# Fitting a nanobody to a charged helical surface

A surface that mixes charges with hydrophobic side chains poses a double problem: a binder must cover the nonpolar groups while compensating any polar groups it deprives of water. The helical site on this target, a DUF721 domain-containing protein from the Parcubacteria group, was such a surface.

Target sequence: MFNDIQSIFLKTIKRSGLGKRVEEAQVLESFNKVIDQLLPGDLRDKVRPMYFNQGSLAVASLSSFATDEIKAKESEIIKIINQELAGFVVKKFIYLT

Starting nanobody (VHH): QVQLVESGGGLVQAGGSLRLSCAASGSIPSDNNHGWYRQAPGKERELVAAIFSGGPTYYADSVKGRFTISRDNAKNTVYLQMNSLKPEDTAVYYCNFRQYLSEGGPRTVTRYWGKGTPVTVSS

Predicted complex (target, then binder):
Amino acid sequence: MFNDIQSIFLKTIKRSGLGKRVEEAQVLESFNKVIDQLLPGDLRDKVRPMYFNQGSLAVASLSSFATDEIKAKESEIIKIINQELAGFVVKKFIYLT
Amino acid sequence: QVQLVESGGGLVQAGGSLRLSCAASGSIPSDNNHGWYRQAPGKERELVAAIFSGGPTYYADSVKGRFTISRDNAKNTVYLQMNSLKPEDTAVYYCNFRQYLSEGGPRTVTRYWGKGTPVTVSS
Repeated sequence: MFNDIQSIFLKTIKRSGLGKRVEEAQVLESFNKVIDQLLPGDLRDKVRPMYFNQGSLAVASLSSFATDEIKAKESEIIKIINQELAGFVVKKFIYLT
Repeated sequence: QVQLVESGGGLVQAGGSLRLSCAASGSIPSDNNHGWYRQAPGKERELVAAIFSGGPTYYADSVKGRFTISRDNAKNTVYLQMNSLKPEDTAVYYCNFRQYLSEGGPRTVTRYWGKGTPVTVSS
């Protein structure tokens, strides 16, 4: 009984993708901190990280100027996020309109 | 409450060097970012350099290779070493501290600014 419950619990954790949800939250928070520093105040509130999946960070923006600023800094933002996460976590941005 | 005091500005000849200091008073949490901004007359304030809580740095293209940001956590002080100064570096330099109050919850940030330290680079 106890061993069966432990086995089900561990299997449920692996199947639920809990580790992926934690990683996504860390990526989104790191992105928010980076753009808070790097973007002017009038532009950074127009950008939101939406989701992260398999190396791709989806970024929504209400301003083409904010999008252009992020695109210009994309490789540097990715470098900072990955250094904070100690790995090659983010590979590219997907820009949502 | 955090108070920031910039120092190290002044008048310098082109090609010279200055080191700006930003001393923070009060209790500073470990999860914070620091930046140096500058504002020249008639221009918007721009980010010059930043250092993130994990150690990564960022530099504006106009200062890469000439400026270095560093942090001394024991002294709660952030530095900007400015080498090979040019007249276009003339501005009031502001240090900035961003304190993030919540992880995983709603994004909350308190932004502290120093009063600025003027830098003039003469030709």

All structures and binding effects described here were predicted by computation, and none was measured. Residues are numbered sequentially along each chain, without an antibody numbering scheme.

In the starting model, the binder's CDR2 loop lay against target Val34, Leu38 and Ile80, while CDR3 faced target Asp36 and CDR1 reached target Lys33. Each candidate was made from the best design so far, called the template, and compared with it.

## 1. Arg107Gln and Arg111Phe

Two CDR3 arginines were replaced together. Arg107 had only grazed target Asn32, whereas Arg111 had formed a salt bridge with target Asp36, close to target Arg44.

All told, the candidate was predicted to bind far more weakly, and it was dropped. It found no reliable binding pose. Losing the salt bridge was a plausible cause, although the two edits could not be separated.

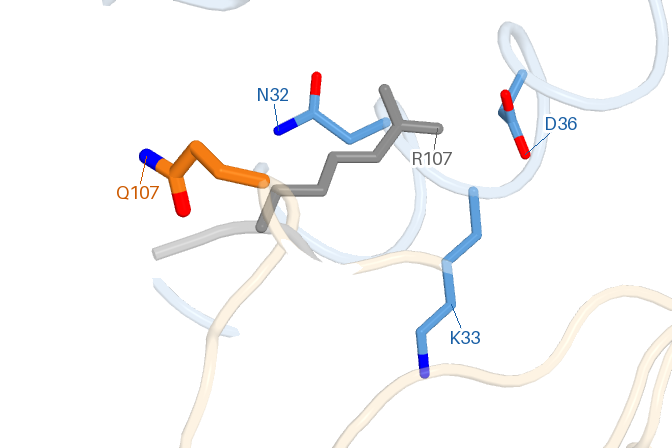
Arg107Gln near target Asn32, Lys33 and Asp36, with the candidate laid onto the template's pose (old side chain gray, new one orange, target residues blue). In every panel, a dashed line is a polar contact in that particular model; the description keeps to bonds found in a majority of the models.

## 2. Ser53Asn

Ser53 in CDR2, which had brushed target Glu84, became asparagine.

With this edit, the binder was expected to bind about as before, and the template stayed. Asn53 made no lasting contact, and binder Pro56 stopped resting on target Glu84. Neither small polar side chain appeared to contribute much.

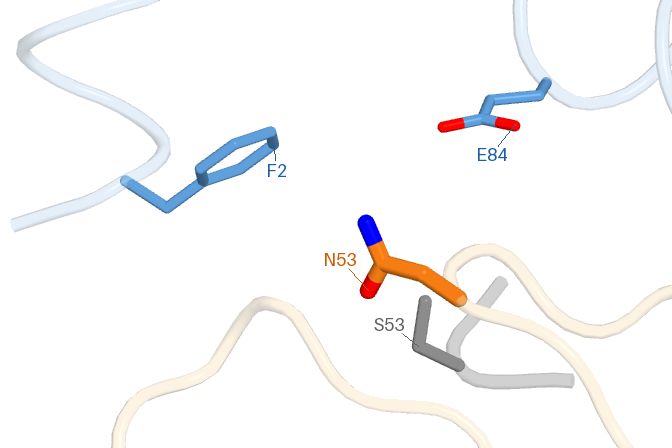
Ser53Asn with target Phe2 and Glu84.

## 3. Tyr100Trp

Tyr100 in CDR3 had lain against target Lys33 and hydrogen-bonded to target Asp36. It became tryptophan.

The edit seemed to leave predicted affinity higher, and this candidate became the template. Trp100 gave up the hydrogen bond but packed against both residues, so its broader ring probably repaid the loss. Elsewhere, the backbone of binder Gly54 gained a hydrogen bond to target Glu84, and binder Arg107 formed a salt bridge with target Glu29 while nearing target Lys33.

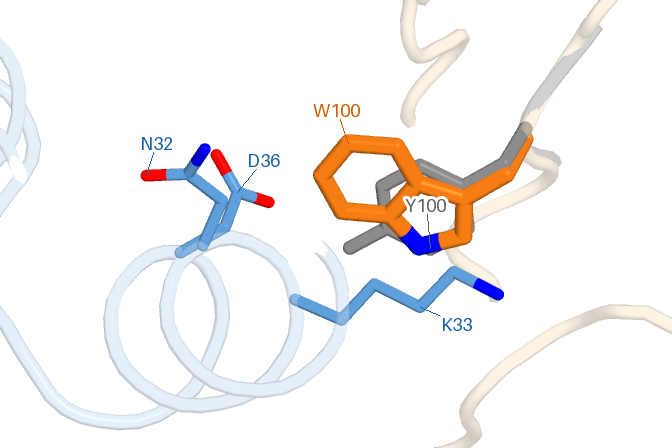
Tyr100Trp with target Asn32, Lys33 and Asp36.

## 4. Val109Lys

Lysine replaced Val109, a CDR3 residue in marginal contact with target Asp36.

The candidate was expected to bind much more weakly than the template and was discarded. Lys109 did form a salt bridge with Asp36, and binder Arg111 gained a hydrogen bond to that residue's backbone. However, binder Gly54 lost its bond to target Glu84, and binder Arg98 and Arg111 lost packing against target Gln37 and Arg44, respectively. A third cation may have crowded an acid already served by two arginines.

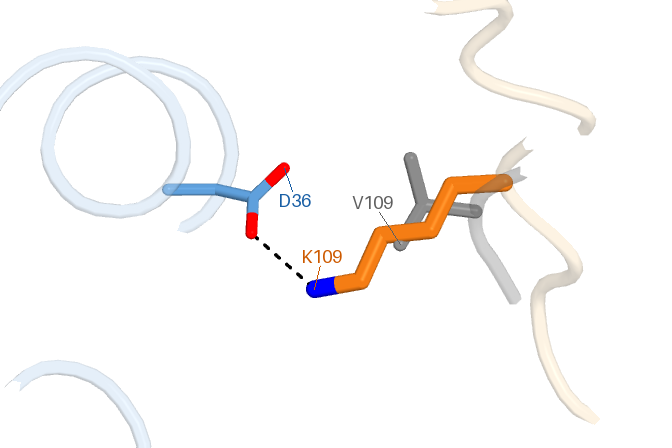
Val109Lys with target Asp36.

## 5. Arg107His

In the template, binder Arg107 rested against target Glu29 and paired with its charge. Here it became histidine.

Predicted affinity went down, so arginine stayed. His107 held no stable contact with the target, presumably because a shorter, mostly neutral side chain could not sustain the salt bridge.

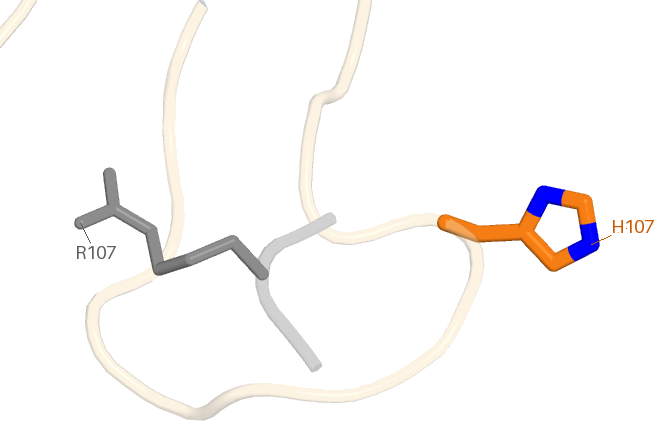
Arg107His, with the template laid onto the candidate's pose and no target residue near enough to draw.

## 6. Ser53His and Arg111Gln

These edits replaced binder Ser53, at the fringe of target Glu84, and binder Arg111, which had bridged to target Asp36 and lain against target Arg44.

Overall, the candidate was predicted to bind far more weakly, and neither edit was kept. His53 remained peripheral, while Gln111 lost the bridge and only skimmed Arg44. Binder Arg98 also lost packing against Asp36, and binder Arg107 its bridge to target Glu29. Together with candidate 1, this suggested that Arg111 mattered, although it was never edited alone.

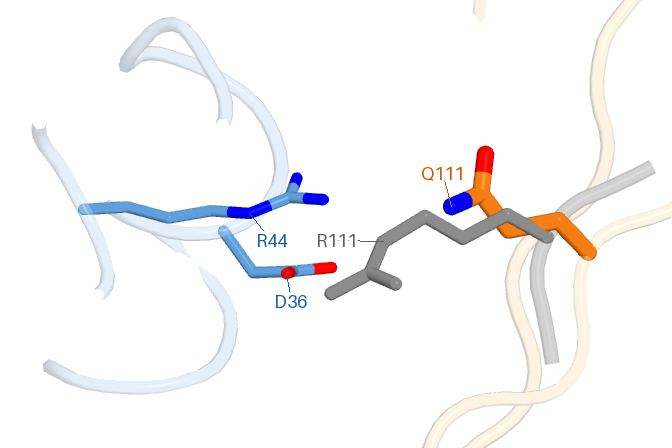
Arg111Gln with target Asp36 and Arg44.

## 7. Thr57Val

Thr57 in CDR2 had made glancing contact with target Ile80. Valine exchanged its hydroxyl for a methyl group.

With Thr57Val, the modelled binder held the target about as avidly as before, and the template was unchanged. Valine likewise only grazed Ile80, so the added hydrophobic surface probably found little to cover.

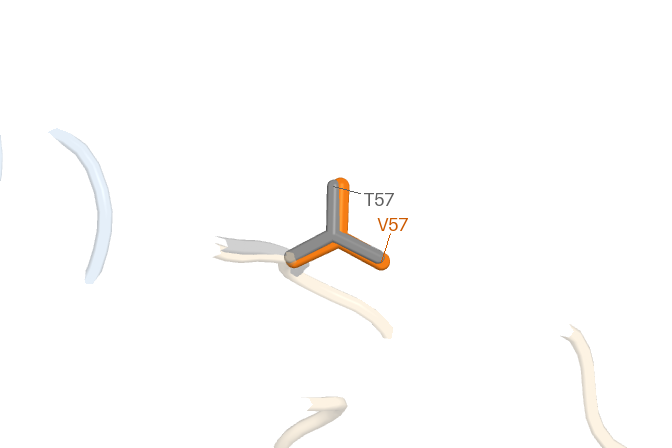
Thr57Val, with no target residue near enough to draw.

## 8. Asp31Asn

Asp31 in CDR1 had formed a salt bridge with target Lys33. Asparagine preserved its shape without the charge.

The edit appeared to leave computed affinity lower and was not kept. Asn31 scarcely met Lys33, which suggested that the charge had held this contact. Three other links also disappeared: binder Gly54 to target Glu84, binder Arg98 to the backbone of target Asp36, and the bridge from binder Arg107 to target Glu29.

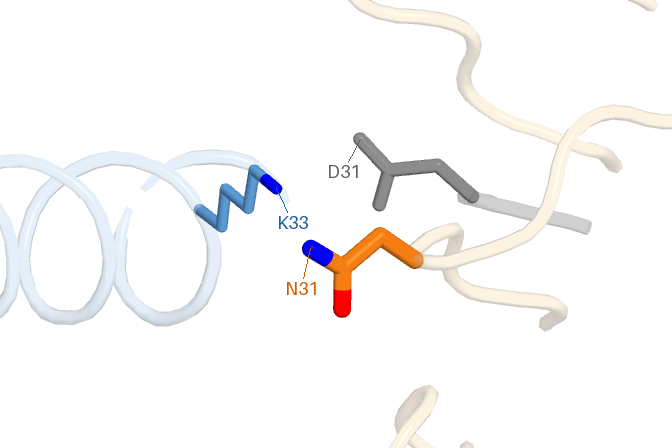
Asp31Asn with target Lys33.

## 9. Tyr58Ile

Tyr58 in CDR2, whose ring had covered target Leu38 and Glu76, became isoleucine.

Compared with the template, this candidate was expected to bind much less tightly, and it was set aside. Ile58 touched target Lys73 and Glu76 but missed Leu38, as did binder Phe52. Hydrogen bonds from binder Gly54 to target Glu84 and from binder Asn96 to target Gln37 were lost too. The long, flat ring may have helped seat the whole loop.

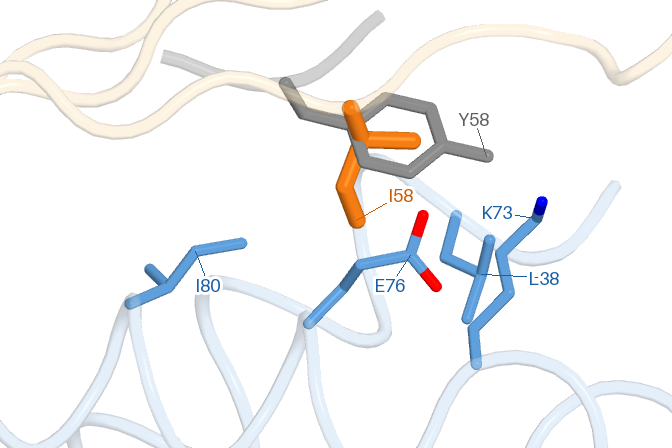
Tyr58Ile with target Leu38, Lys73, Glu76 and Ile80.

## 10. Ser53Asn, Gly54Ala and Glu103Val

Three binder residues changed. Ser53 had brushed target Glu84, Gly54 had bonded to it through the backbone, and Glu103 in CDR3 had made no persistent contact.

Predicted affinity went up, and all three edits entered the template. Ala54 kept the hydrogen bond and added packing against Glu84, while Asn53 stayed marginal and Val103 had no steady partner. The new methyl group offered the most visible explanation, but its effect was not isolated.

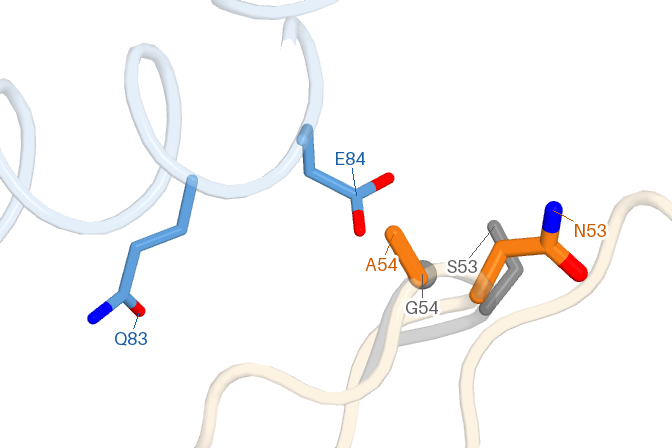
Gly54Ala and Ser53Asn with target Gln83 and Glu84.

## 11. Ala54Leu

Leucine replaced binder Ala54, which had both packed against and hydrogen-bonded to target Glu84.

All told, the candidate was predicted to bind far more weakly, and alanine stayed. Leu54 preserved both interactions, but the distant binder Arg107 lost its bridge to target Glu29 and settled against target Asn32. The local contacts did not explain so large a decline.

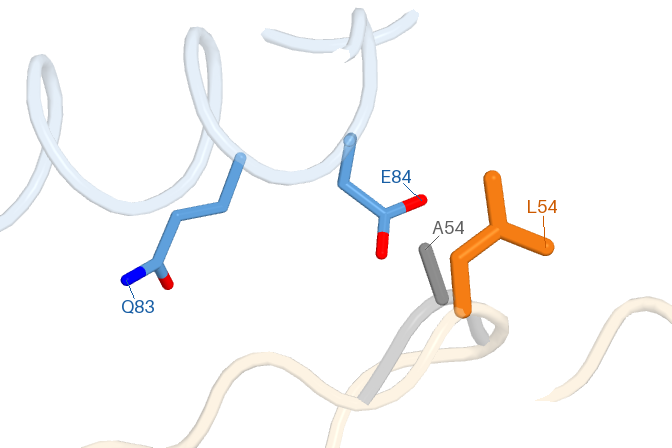
Ala54Leu with target Gln83 and Glu84.

## 12. His34Ser, Asn96Tyr and Arg98Gln

Binder His34 in CDR1 and Asn96 in CDR3 had lightly touched target Gln37. The third edited residue, Arg98 in CDR3, had packed against target Asp36 and Gln37, engaging Asp36 through both a salt bridge and a hydrogen bond to its backbone.

With these edits, the binder was expected to bind far less avidly, and none was retained. No dependable pose emerged. Removing Arg98 was the likeliest cause, though the bulky Tyr96 or the loss of His34 could have contributed.

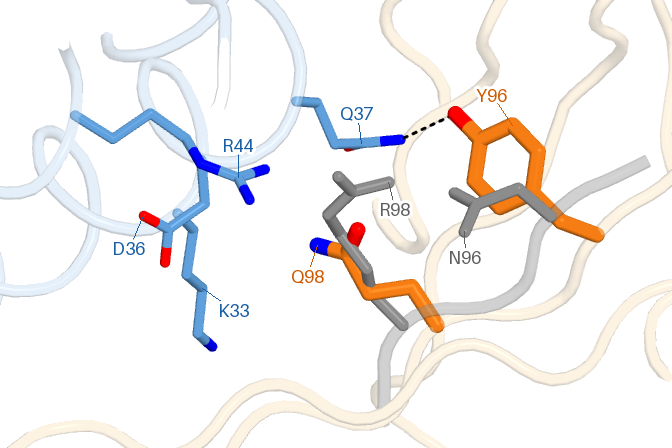
Arg98Gln and Asn96Tyr with target Lys33, Asp36, Gln37 and Arg44.

## 13. Pro56Ala

Pro56 in CDR2 had sat against target Ile80, Gln83 and Glu84. It became alanine.

The edit seemed to raise predicted affinity and was carried forward. Ala56 kept all three contacts and added a backbone hydrogen bond to Glu84, as did binder Asn53 and Gly55. Binder Leu47 also gained packing against target Gln37. Proline has no backbone NH, so replacing it supplied a donor and probably let the loop turn several amides toward the carboxylate.

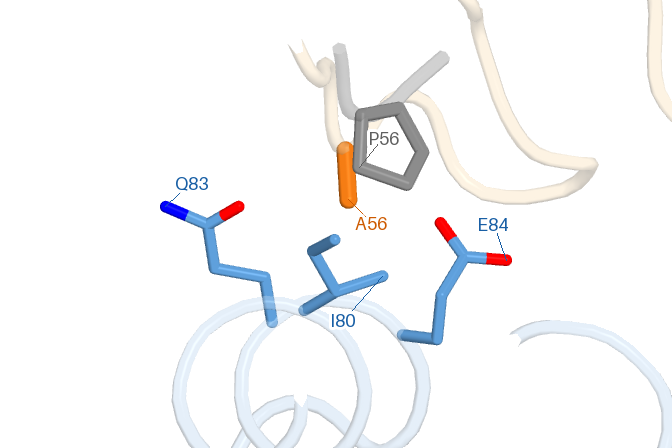
Pro56Ala with target Ile80, Gln83 and Glu84.

## 14. Ser30Ile and Tyr58Arg

These edits replaced Ser30 in CDR1, which had no regular target partner, and binder Tyr58, which now rested on target Leu38, Glu76 and Ile80.

The candidate was expected to bind much more weakly than the template and was dropped. It could not be placed on the target with confidence. As in candidate 9, losing the aromatic ring was a reasonable explanation, although Ile30 could not be excluded.

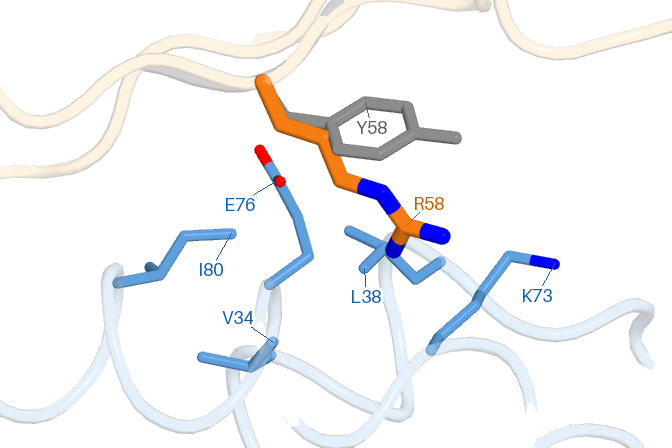
Tyr58Arg, laid onto the template's pose, with target Val34, Leu38, Lys73, Glu76 and Ile80.

## 15. Pro29Tyr and Leu101Val

Pro29 in CDR1 became tyrosine, and Leu101 in CDR3 became valine. Neither had touched the target consistently.

Computed affinity rose, and both edits joined the template. The new residues made no steady contacts either, and binder Arg107 lost packing against target Glu29 while keeping its salt bridge. The contacts did not explain the gain, and neither edit could be credited alone.

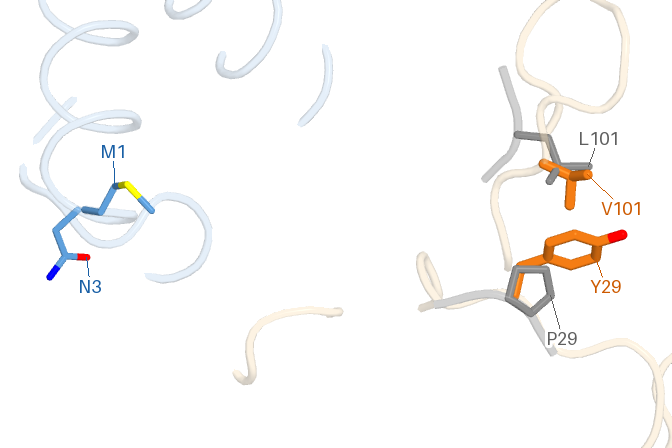
Pro29Tyr and Leu101Val with target Met1 and Asn3.

## 16. Ala54Lys

Binder Ala54, still packed against target Glu84 and bonded to it through the backbone, became lysine.

On balance, the candidate was predicted to bind about as well as the template, which stayed. Lys54 kept both contacts but formed no salt bridge. Because this long side chain was tolerated, size alone seemed unlikely to explain the earlier result with leucine.

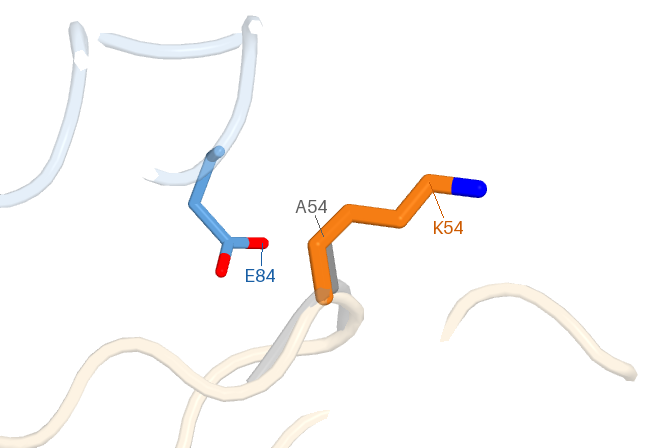
Ala54Lys with target Glu84.

## 17. Asn53Lys, Ala54Arg and Arg98His

Basic residues replaced binder Asn53 and Ala54, whose backbones had bonded to target Glu84. Histidine replaced binder Arg98, the partner of target Asp36 and Gln37.

With these edits, the modelled binder bound far less avidly, and all were discarded. Its pose was uncertain. Histidine probably lacked the reach and charge needed at Asp36, consistent with candidate 12, but the adjacent new cations in CDR2 may also have interfered.

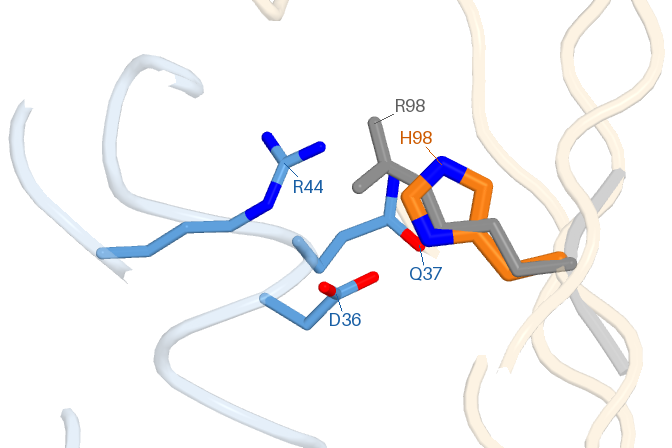
Arg98His, laid onto the template's pose, with target Asp36, Gln37 and Arg44.

## 18. Phe52Gly

Phe52 in CDR2 had nestled among target Val34, Gln37, Leu38, Ile80 and Glu84. Glycine removed its side chain entirely.

The edit left predicted affinity far lower and was rejected. No convincing pose remained. This single edit pointed to the ring as a hydrophobic anchor, though glycine may also have loosened the loop.

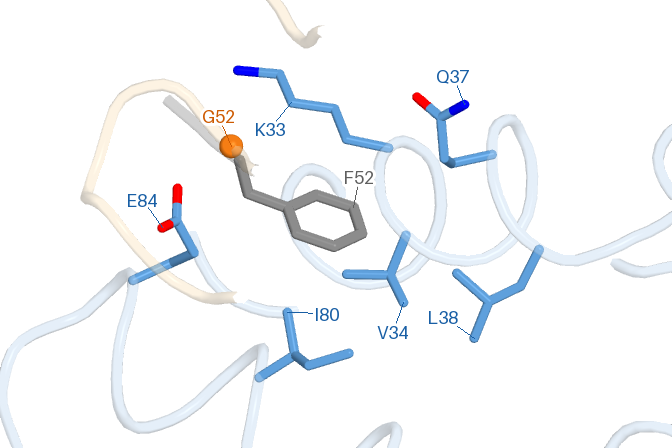
Phe52Gly, laid onto the template's pose, with target Val34, Gln37, Leu38, Ile80 and Glu84.

## 19. Phe52Arg and Arg98Ser

Arginine replaced binder Phe52 over the target's hydrophobic patch, and serine replaced binder Arg98 beside target Asp36 and Gln37.

This candidate was expected to bind much more weakly than the template, which was retained. It yielded no trustworthy pose. Putting a charge on the nonpolar patch and removing a salt bridge could each have been costly, and their shares were unknown.

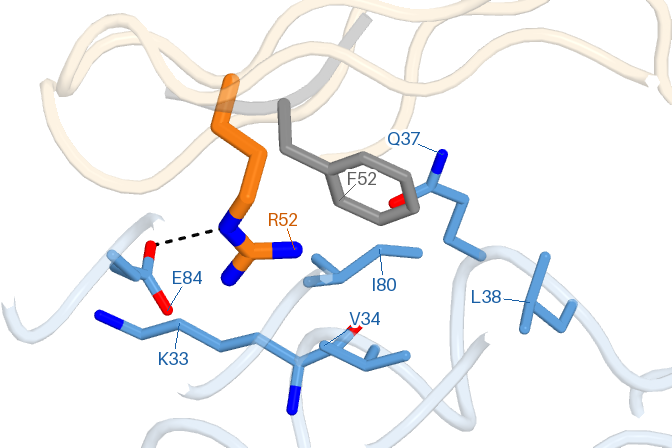
Phe52Arg with target Val34, Gln37, Leu38, Ile80 and Glu84.

## The final design and what the target wanted

The best design overall was candidate 15, which carried Pro29Tyr, Ser53Asn, Gly54Ala, Pro56Ala, Tyr100Trp, Leu101Val and Glu103Val. It was predicted to bind far better than the starting nanobody, with a confidently modelled interface.

Final sequence: QVQLVESGGGLVQAGGSLRLSCAASGSIYSDNNHGWYRQAPGKERELVAAIFNAGATYYADSVKGRFTISRDNAKNTVYLQMNSLKPEDTAVYYCNFRQWVSVGGPRTVTRYWGKGTPVTVSS

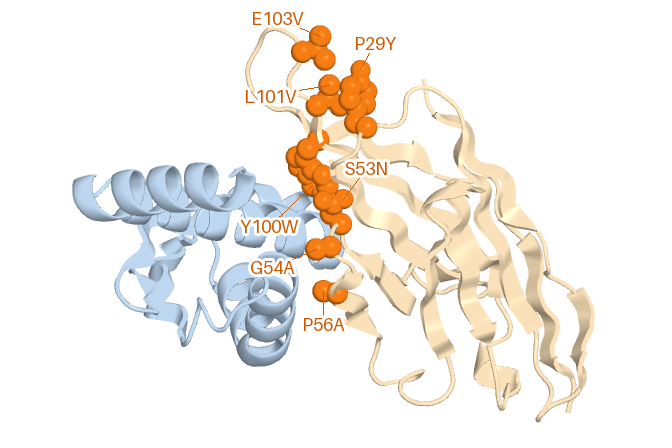
The final complex, with the target pale blue, the binder pale orange and the side chains that differ from the start as orange spheres.

The predictions favored aromatic side chains at three binder positions: Phe52 over target Val34, Leu38 and Ile80, Tyr58 at the edge of that patch, and Trp100 against target Lys33 and Asp36. They also favored a CDR2 backbone that offered hydrogen bonds from positions 53 to 56 to target Glu84, with alanine serving well at 54 and 56.

Around this core, the favored designs paired binder Asp31 with target Lys33, binder Arg107 with target Glu29, and binder Arg98 and Arg111 with target Asp36, although those last two arginines were only edited alongside other residues. Framework Tyr37, Leu47 and Lys64 also met the target but were never tested.

The predictions argued against removing the aromatic rings, neutralizing the paired charges, or using leucine at binder position 54 or proline at 56. They also gave no support to adding a cation simply because a target acid lay nearby: lysine brought no gain at position 54, and at 109 it carried a large predicted cost despite forming a salt bridge.